An arginine on one helix of the target, a Mu-like prophage FluMu gp41 family protein from Burkholderia thailandensis, meets both a loop and the helix of a 78-residue minibinder. Every structure and outcome here is computed, and none is measured in an assay.

Target sequence: MIITLKHPLKLATGETVSTLTLRRGKRKDMAAAAKYSSDAGEQEDFLFARLTGLTVEDIGELDLADAKQLADSFRDMVEERDAAVDASAPAGAAGRDVRIDGRDAAAAR

Starting binder: QRRRRSRRRFRFYVYTDNGNVYYVEITPNYIRIYRIEDGEPVLISEIEELPYTLNDSSGFIRALIAAYKLIAEEEEAQ

The two are predicted to dock like this:
């Protein structure tokens, strides 16, 4: 996913970027963020550093509006709420359950 | 004032390299981690009164990371 920044980001390299590429998160990314620190904010920054290819320090320089955009985009990908996933969305009263395996482990004994 | 749709909840399985299967439940009120032992879910860890709100995306992300942290801690304890 390409994220267009509202406030271009000056990287530690001196380069200024106006877009970020946010890849889909995987379970190993969550595990790595969980091990990175005990601080929730540092964990989140590390997660986004992994998913964008930036450093944690560069992530920390994002404008708050762009940081929010990044978080919203991650959540949309996890929940698959955009128009591209409407035909594949899980059916149900809540309509937004995250499913990893269609098989119930208890039923699979 | 109108009744809103219920807060989002996430339920999923995590299969680890050690061969363990965990069932995760994330709700506005708690995070619960069960390990599946002989086909039965056994509650192994939980967080109640979350410091996160699932209404905003940062809160959701932090809750998700917290769930994976509980699993990682359980895997290291074995």
């Amino acid at each position: 996913m390409i994220i267009t920044l509202k406030h271009p980001l000056k990287l530690a390299t001196g380069e200024t970027v106006s877009t970020l590429t946010l890849r889909r998160g995987k379970r190993k990314d969550m595990a790595a963020a969980a091990k990175y620190s005990s601080d929730a904010g540092e964990q989140e920054d590390f997660l986004f550093a992994r998913l964008t290819g930036l450093t944690v320090e560069d992530i920390g320089e994002l404008d708050l509006a762009d940081a929010k955009q990044l978080a919203d985009s991650f959540r949309d990908m996890v929940e698959e709420r955009d128009a591209a996933v409407d035909a594949s969305a899980p059916a149900g009263a809540a309509g937004r359950d995250v499913r990893i395996d269609g098989r119930d482990a208890a039923a699979a004994r | 004032q109108r009744r809103r749709r219920s807060r989002r909840r996430f339920r999923f399985y995590v299969y680890t390299d050690n061969g363990n299967v965990y069932y995760v439940e994330i709700t506005p009120n708690y995070i619960r981690i069960y390990r599946i032992e002989d086909g039965e879910p056994v509650l192994i860890s939980e967080i109640e009164e979350l410091p996160y709100t699932l209404n905003d995306s940062s809160g959701f992300i932090r809750a998700l990371i917290a769930a994976y942290k509980l699993i990682a801690e359980e895997e290291e304890a074995q």

That arginine, target Arg75, hydrogen-bonds to the backbone of binder Leu54 and Asp56. Nearby, the binder's helix lays Phe60, Ile61, Leu64, Ile65 and Tyr68 across a patch that includes target Met30, Phe48, Phe74 and Val78. Each variant is built on the baseline, the best design so far.

## Variant 1: R8E + Y13I

With R8E + Y13I, the binder is predicted to hold the target about as firmly. Binder Arg8 sits near the like charge of target Arg75, while glutamate finds no steady partner. Strand position 13 trades a glancing contact with target Asp104 for packing on Ala94. Neither mutation is kept.

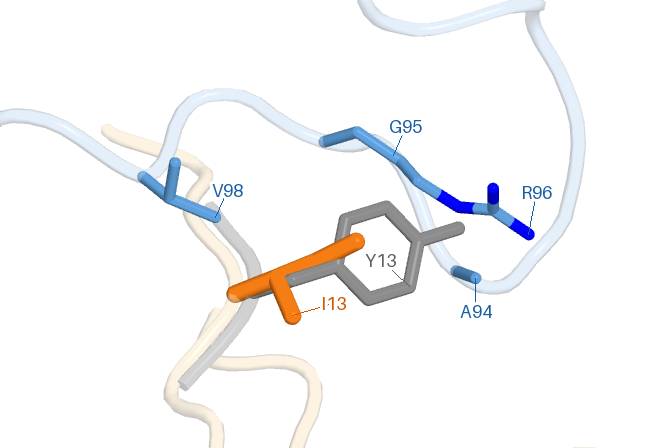
Y13I near target Ala94, Gly95, Arg96 and Val98, with the old side chain gray, the new one orange and target residues blue. The close-ups each come from a single predicted structure, whose polar contacts are dashed; only those that persist from model to model count as bonds in the text.

## Variant 2: R8G + F12M

There is reason to expect that R8G + F12M leaves binding essentially unchanged. Glycine also removes the like-charge pairing, and binder Met12 only grazes the target, as Phe12 does. That repulsion seems to cost little, and the baseline stays.

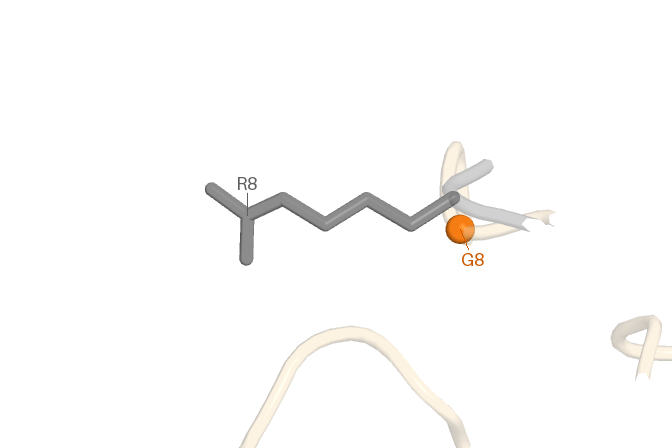
R8G, with no target residue close enough to draw.

## Variant 3: F12I + N55K + A72N

Here F12I + N55K + A72N raises predicted binding. On the binder's helix, Ala72 scarcely reaches target Lys35, whereas asparagine packs against it and hydrogen-bonds to the backbone of Ala31. Binder Ile12 and Lys55 remain marginal contacts, and the shifted pose brings binder Tyr52 onto target Ala40. The hydrogen bond may explain the gain, though it is not isolated. All three mutations enter the baseline.

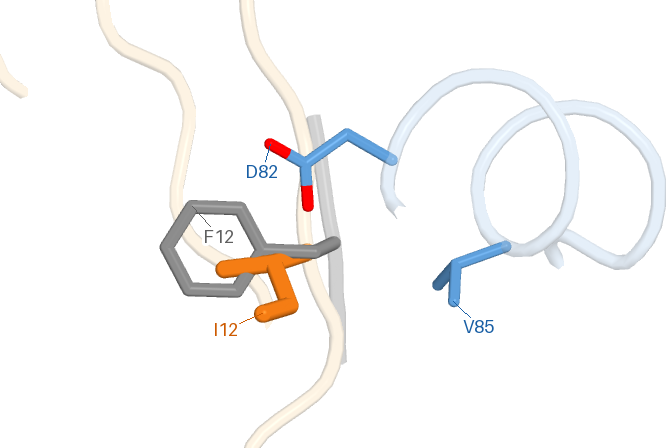
F12I beside target Asp82 and Val85.

## Variant 4: D56S + K69Y

With D56S + K69Y in place, the modelled binder plausibly binds worse. Binder Ser56 regains a backbone hydrogen bond to target Arg75, and Tyr69 packs on target Ala34, which lysine only brushes. These added contacts do not explain the decline, although binder Tyr52 leaves target Ala40. Both mutations are dropped.

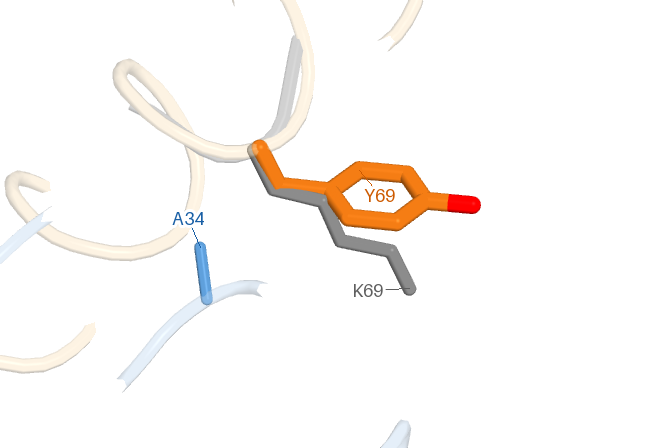
K69Y beside target Ala34.

## Variant 5: D56Y + I65N

For predicted binding, D56Y + I65N is very harmful, and no reliable pose emerges. In the baseline, binder Asp56 just skims target Arg75, while Ile65 packs on target Ala33, Ala34 and Gln43. A polar amide probably suits that site poorly, though the bulky loop tyrosine may share the blame. The baseline stands.

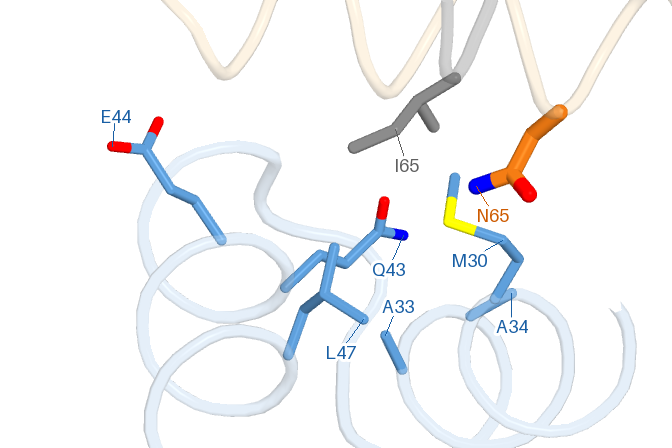
I65N among target Met30, Ala33, Ala34, Gln43, Glu44 and Leu47.

## Variant 6: F10Q + R11M + I65V

Relative to the baseline, F10Q + R11M + I65V is predicted to bind far worse. Binder Val65 keeps the isoleucine's contacts and adds target Met30, while position 11 moves from target Asp86 to Asp97 and Val98. Binder Phe10 packs on target Val78, Glu79 and Asp82, but glutamine makes only glancing contacts. Losing the ring is a likely cause, and the variant is discarded.

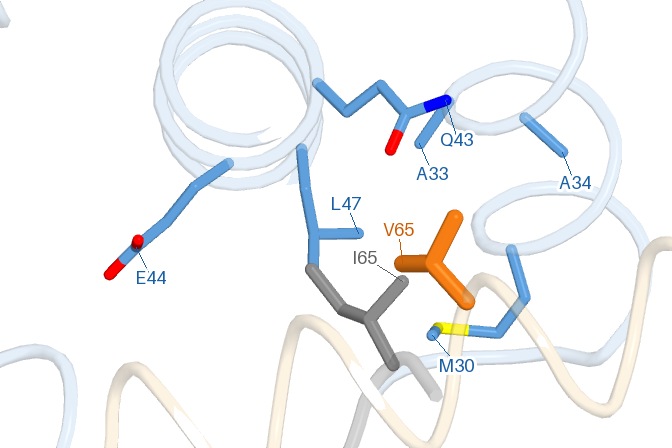
I65V among target Met30, Ala33, Ala34, Gln43, Glu44 and Leu47.

## Variant 7: F10E + D56E

With F10E + D56E, the binder is expected to hold the target much less firmly. Binder Glu10 loses target Val78 and puts a negative charge beside Glu79, while position 56 stays peripheral. A second polar replacement strengthens the inference that position 10 needs hydrophobic bulk. Neither mutation is retained.

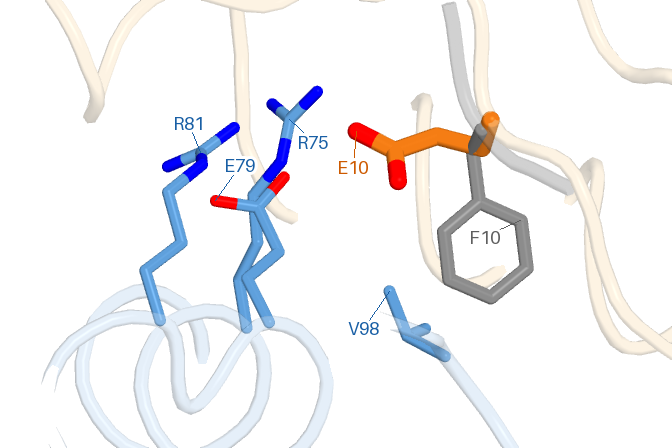
F10E near target Arg75, Glu79, Arg81 and Val98.

## Variant 8: P41L + S58A

There is reason to expect that P41L + S58A makes binding weaker. Alanine lacks the hydroxyl of binder Ser58, and the hydrogen bond to target Glu44 disappears. Binder Leu41 also gives up the proline's loop packing on target Gly92 and Ala93. Either loss could matter, and the baseline stays.

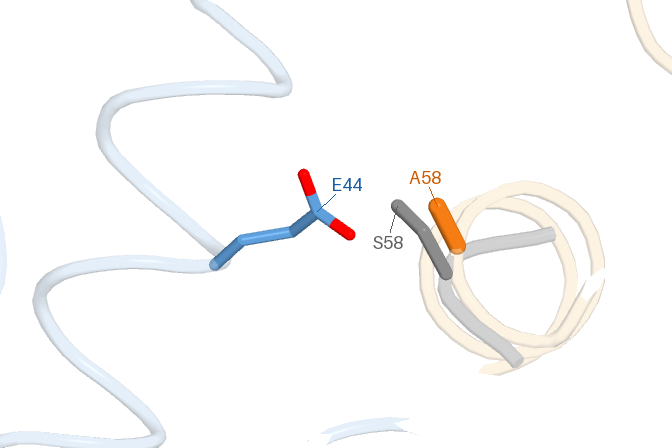
S58A beside target Glu44.

## Variant 9: S6D + Y68F

Here S6D + Y68F raises computed binding. Binder Phe68 packs on target Arg27 and Met30 as tyrosine does, suggesting that the hydroxyl is dispensable. Position 6 has no steady contact before or after, but neighbouring binder Arg7 gains packing on target Glu79. The contacts do not single out a cause, and both mutations are carried forward.

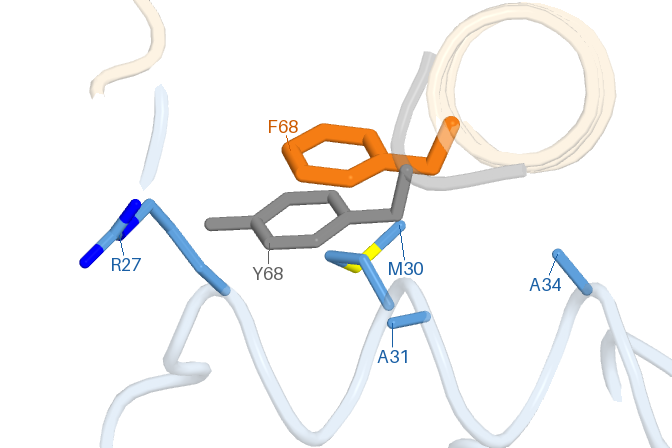
Y68F near target Arg27, Met30, Ala31 and Ala34.

## Variant 10: Y23H + L54Q + L64I

With Y23H + L54Q + L64I in place, the modelled binder plausibly binds far worse. Binder His23 loses the tyrosine's packing on target Ile100. Binder Gln54 keeps the backbone bond to target Arg75, and Ile64 still touches target Met30, but binder Arg7 leaves Arg75. The lost contacts may contribute, as may isoleucine's poorer fit to a helix. The variant is set aside.

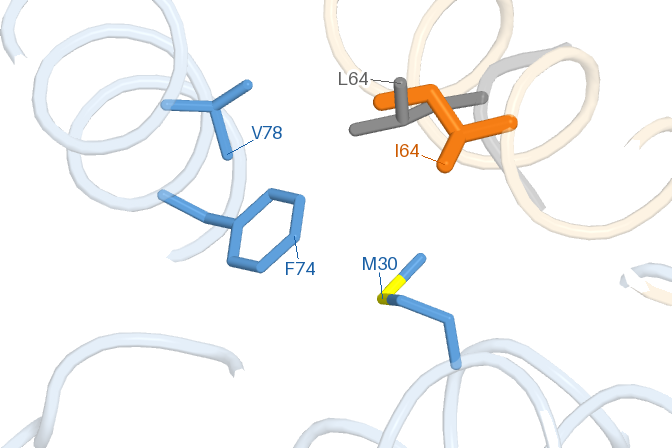
L64I near target Met30, Phe74 and Val78.

## Variant 11: E46D + I61Y

For binding, E46D + I61Y is predicted to be very harmful, leaving the pose uncertain. Binder Glu46 has no steady contact to lose, but Ile61 nestles among target Glu44, Phe48, Ala71 and Phe74. Tyrosine is probably too large and polar for this mostly hydrophobic hollow. The baseline is unchanged.

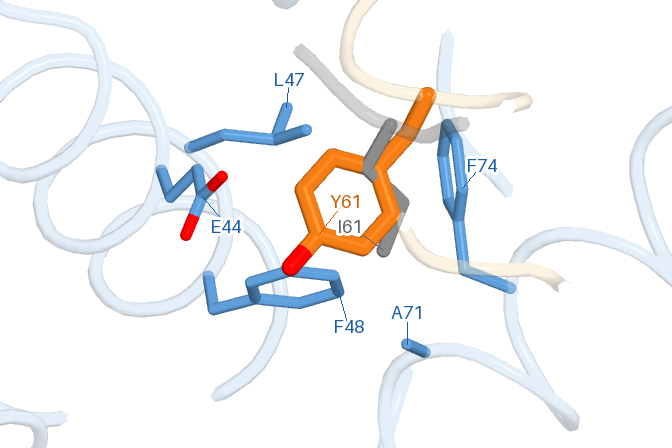
I61Y among target Glu44, Leu47, Phe48, Ala71 and Phe74.

## Variant 12: P41A + L64A + F68L

Relative to the baseline, P41A + L64A + F68L is expected to bind far worse, with no dependable pose. Baseline Leu64 and Phe68 both cover target Met30, and binder Pro41 now rests on target Ile100. Shrinking all three plausibly strips away too much packing, so none is kept.

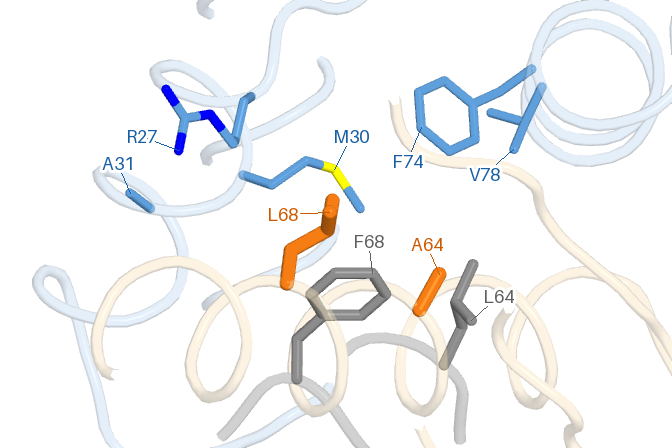
F68L and L64A near target Arg27, Met30, Ala31, Phe74 and Val78.

## Variant 13: L43M + L54M

With L43M + L54M, the binder is predicted to hold the target about as firmly. Binder position 43 has no steady contact either way. Position 54 bonds to target Arg75 through its backbone, which methionine preserves. Both leucines stay.

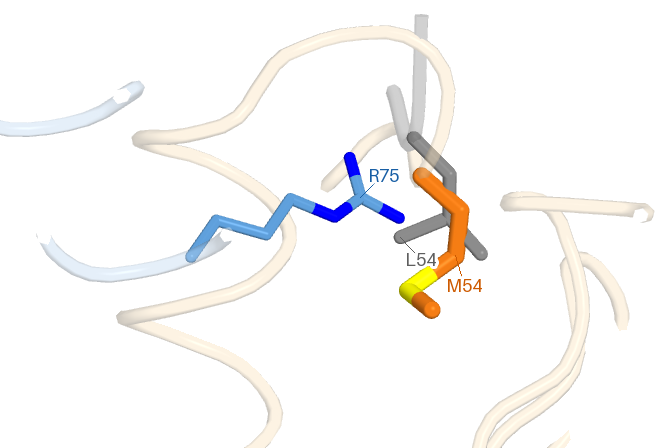
L54M beside target Arg75.

## Variant 14: Y15P + T16Q

There is reason to expect that Y15P + T16Q makes binding stronger. Binder Pro15 retains the backbone hydrogen bond to target Arg27, and Gln16 grazes that arginine as threonine does. Binder Val14 newly packs on it, perhaps because proline constrains the strand, although neither mutation is tested alone. Both join the baseline.

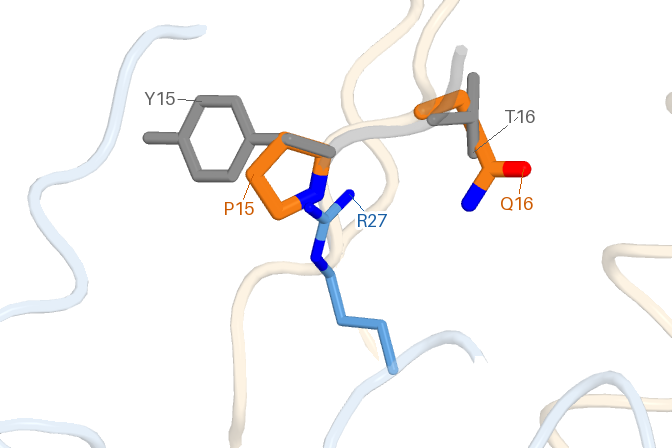
Y15P and T16Q beside target Arg27.

## Variant 15: R35L + E40R

Here R35L + E40R keeps predicted binding roughly steady. Binder position 35 has no lasting contact before or after, and the charge reversal at 40 removes only a faint touch with target Asp101. These charges appear peripheral, and the baseline stays.

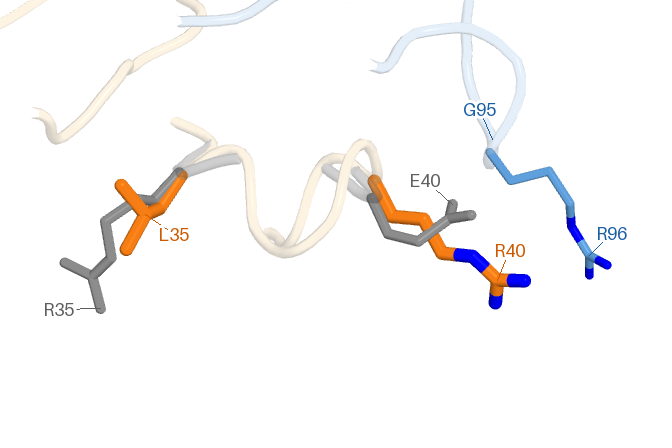
E40R and R35L, with target Gly95 and Arg96.

## Variant 16: N72E + E76P

With N72E + E76P in place, the modelled binder plausibly binds worse. Binder Glu72 gains a salt bridge with target Lys35 but cannot donate asparagine's hydrogen bond to the Ala31 backbone. Binder Pro76 loses a slight contact with that lysine and may disturb the end of the helix. Either mutation could be responsible, and both are dropped.

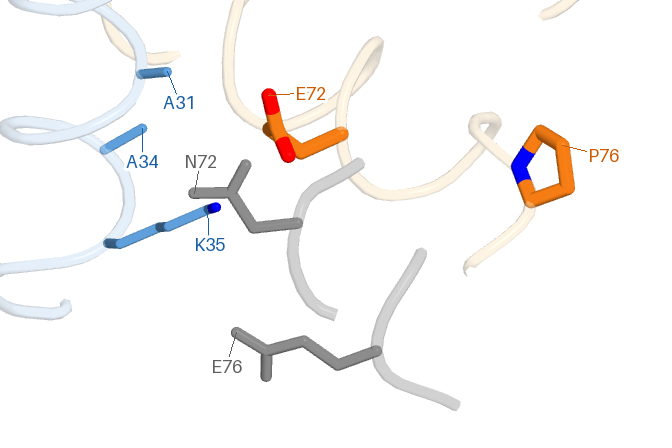
N72E and E76P near target Ala31, Ala34 and Lys35.

## Variant 17: G39Y + I44W

For predicted binding, G39Y + I44W is very harmful. Neither binder position steadily touches the target before or after, so direct contacts offer no explanation. Large rings may strain the binder's loop and sheet; in the shifted pose, binder Val14 leaves target Arg27 and Ile61 leaves target Glu44. Neither mutation is kept.

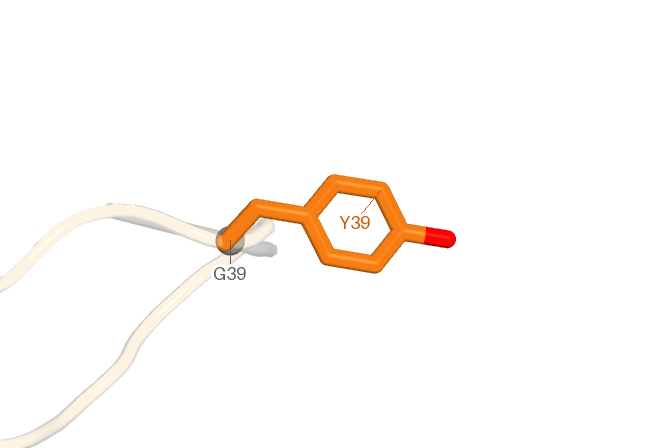
G39Y, with no target residue close enough to draw.

## What this target wants

The best design is variant 14, carrying S6D + F12I + Y15P + T16Q + N55K + Y68F + A72N. It is predicted to bind far better than the start, with a confidently modelled interface.

Final binder: QRRRRDRRRFRIYVPQDNGNVYYVEITPNYIRIYRIEDGEPVLISEIEELPYTLKDSSGFIRALIAAFKLINEEEEAQ

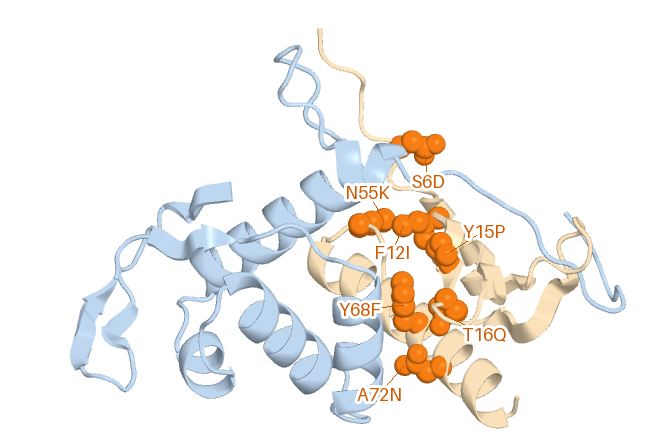
The final complex, with the target pale blue, the binder pale orange and side chains that differ from the start as orange spheres.

The predictions favor a hydrophobic helix face on the binder: Phe60 on target Val78, a compact Ile61 against Phe48 and Phe74, Leu64 and Phe68 over Met30, and Ile65 on Ala33 and Ala34. From the binder's sheet, they favor an aromatic Phe10 beside target Val78.

Around this core, the favored design places polar partners. Binder Ser58 and Arg62 meet target Glu44, Ser57 meets Asp72, Arg7 pairs with Asp76 and Glu79, and Asn72 donates a hydrogen bond to the Ala31 backbone. Target Arg75 and Arg27 engage the binder's backbone, at positions 54 and 15 respectively.

Since the mutations come in groups, the cautions are inferences. The predictions disfavor polar residues at binder positions 10 and 65, a large ring at 61, shrinking 64 and 68 together, and adding bulky aromatics at 39 and 44, even though those two positions make no steady contact with the target.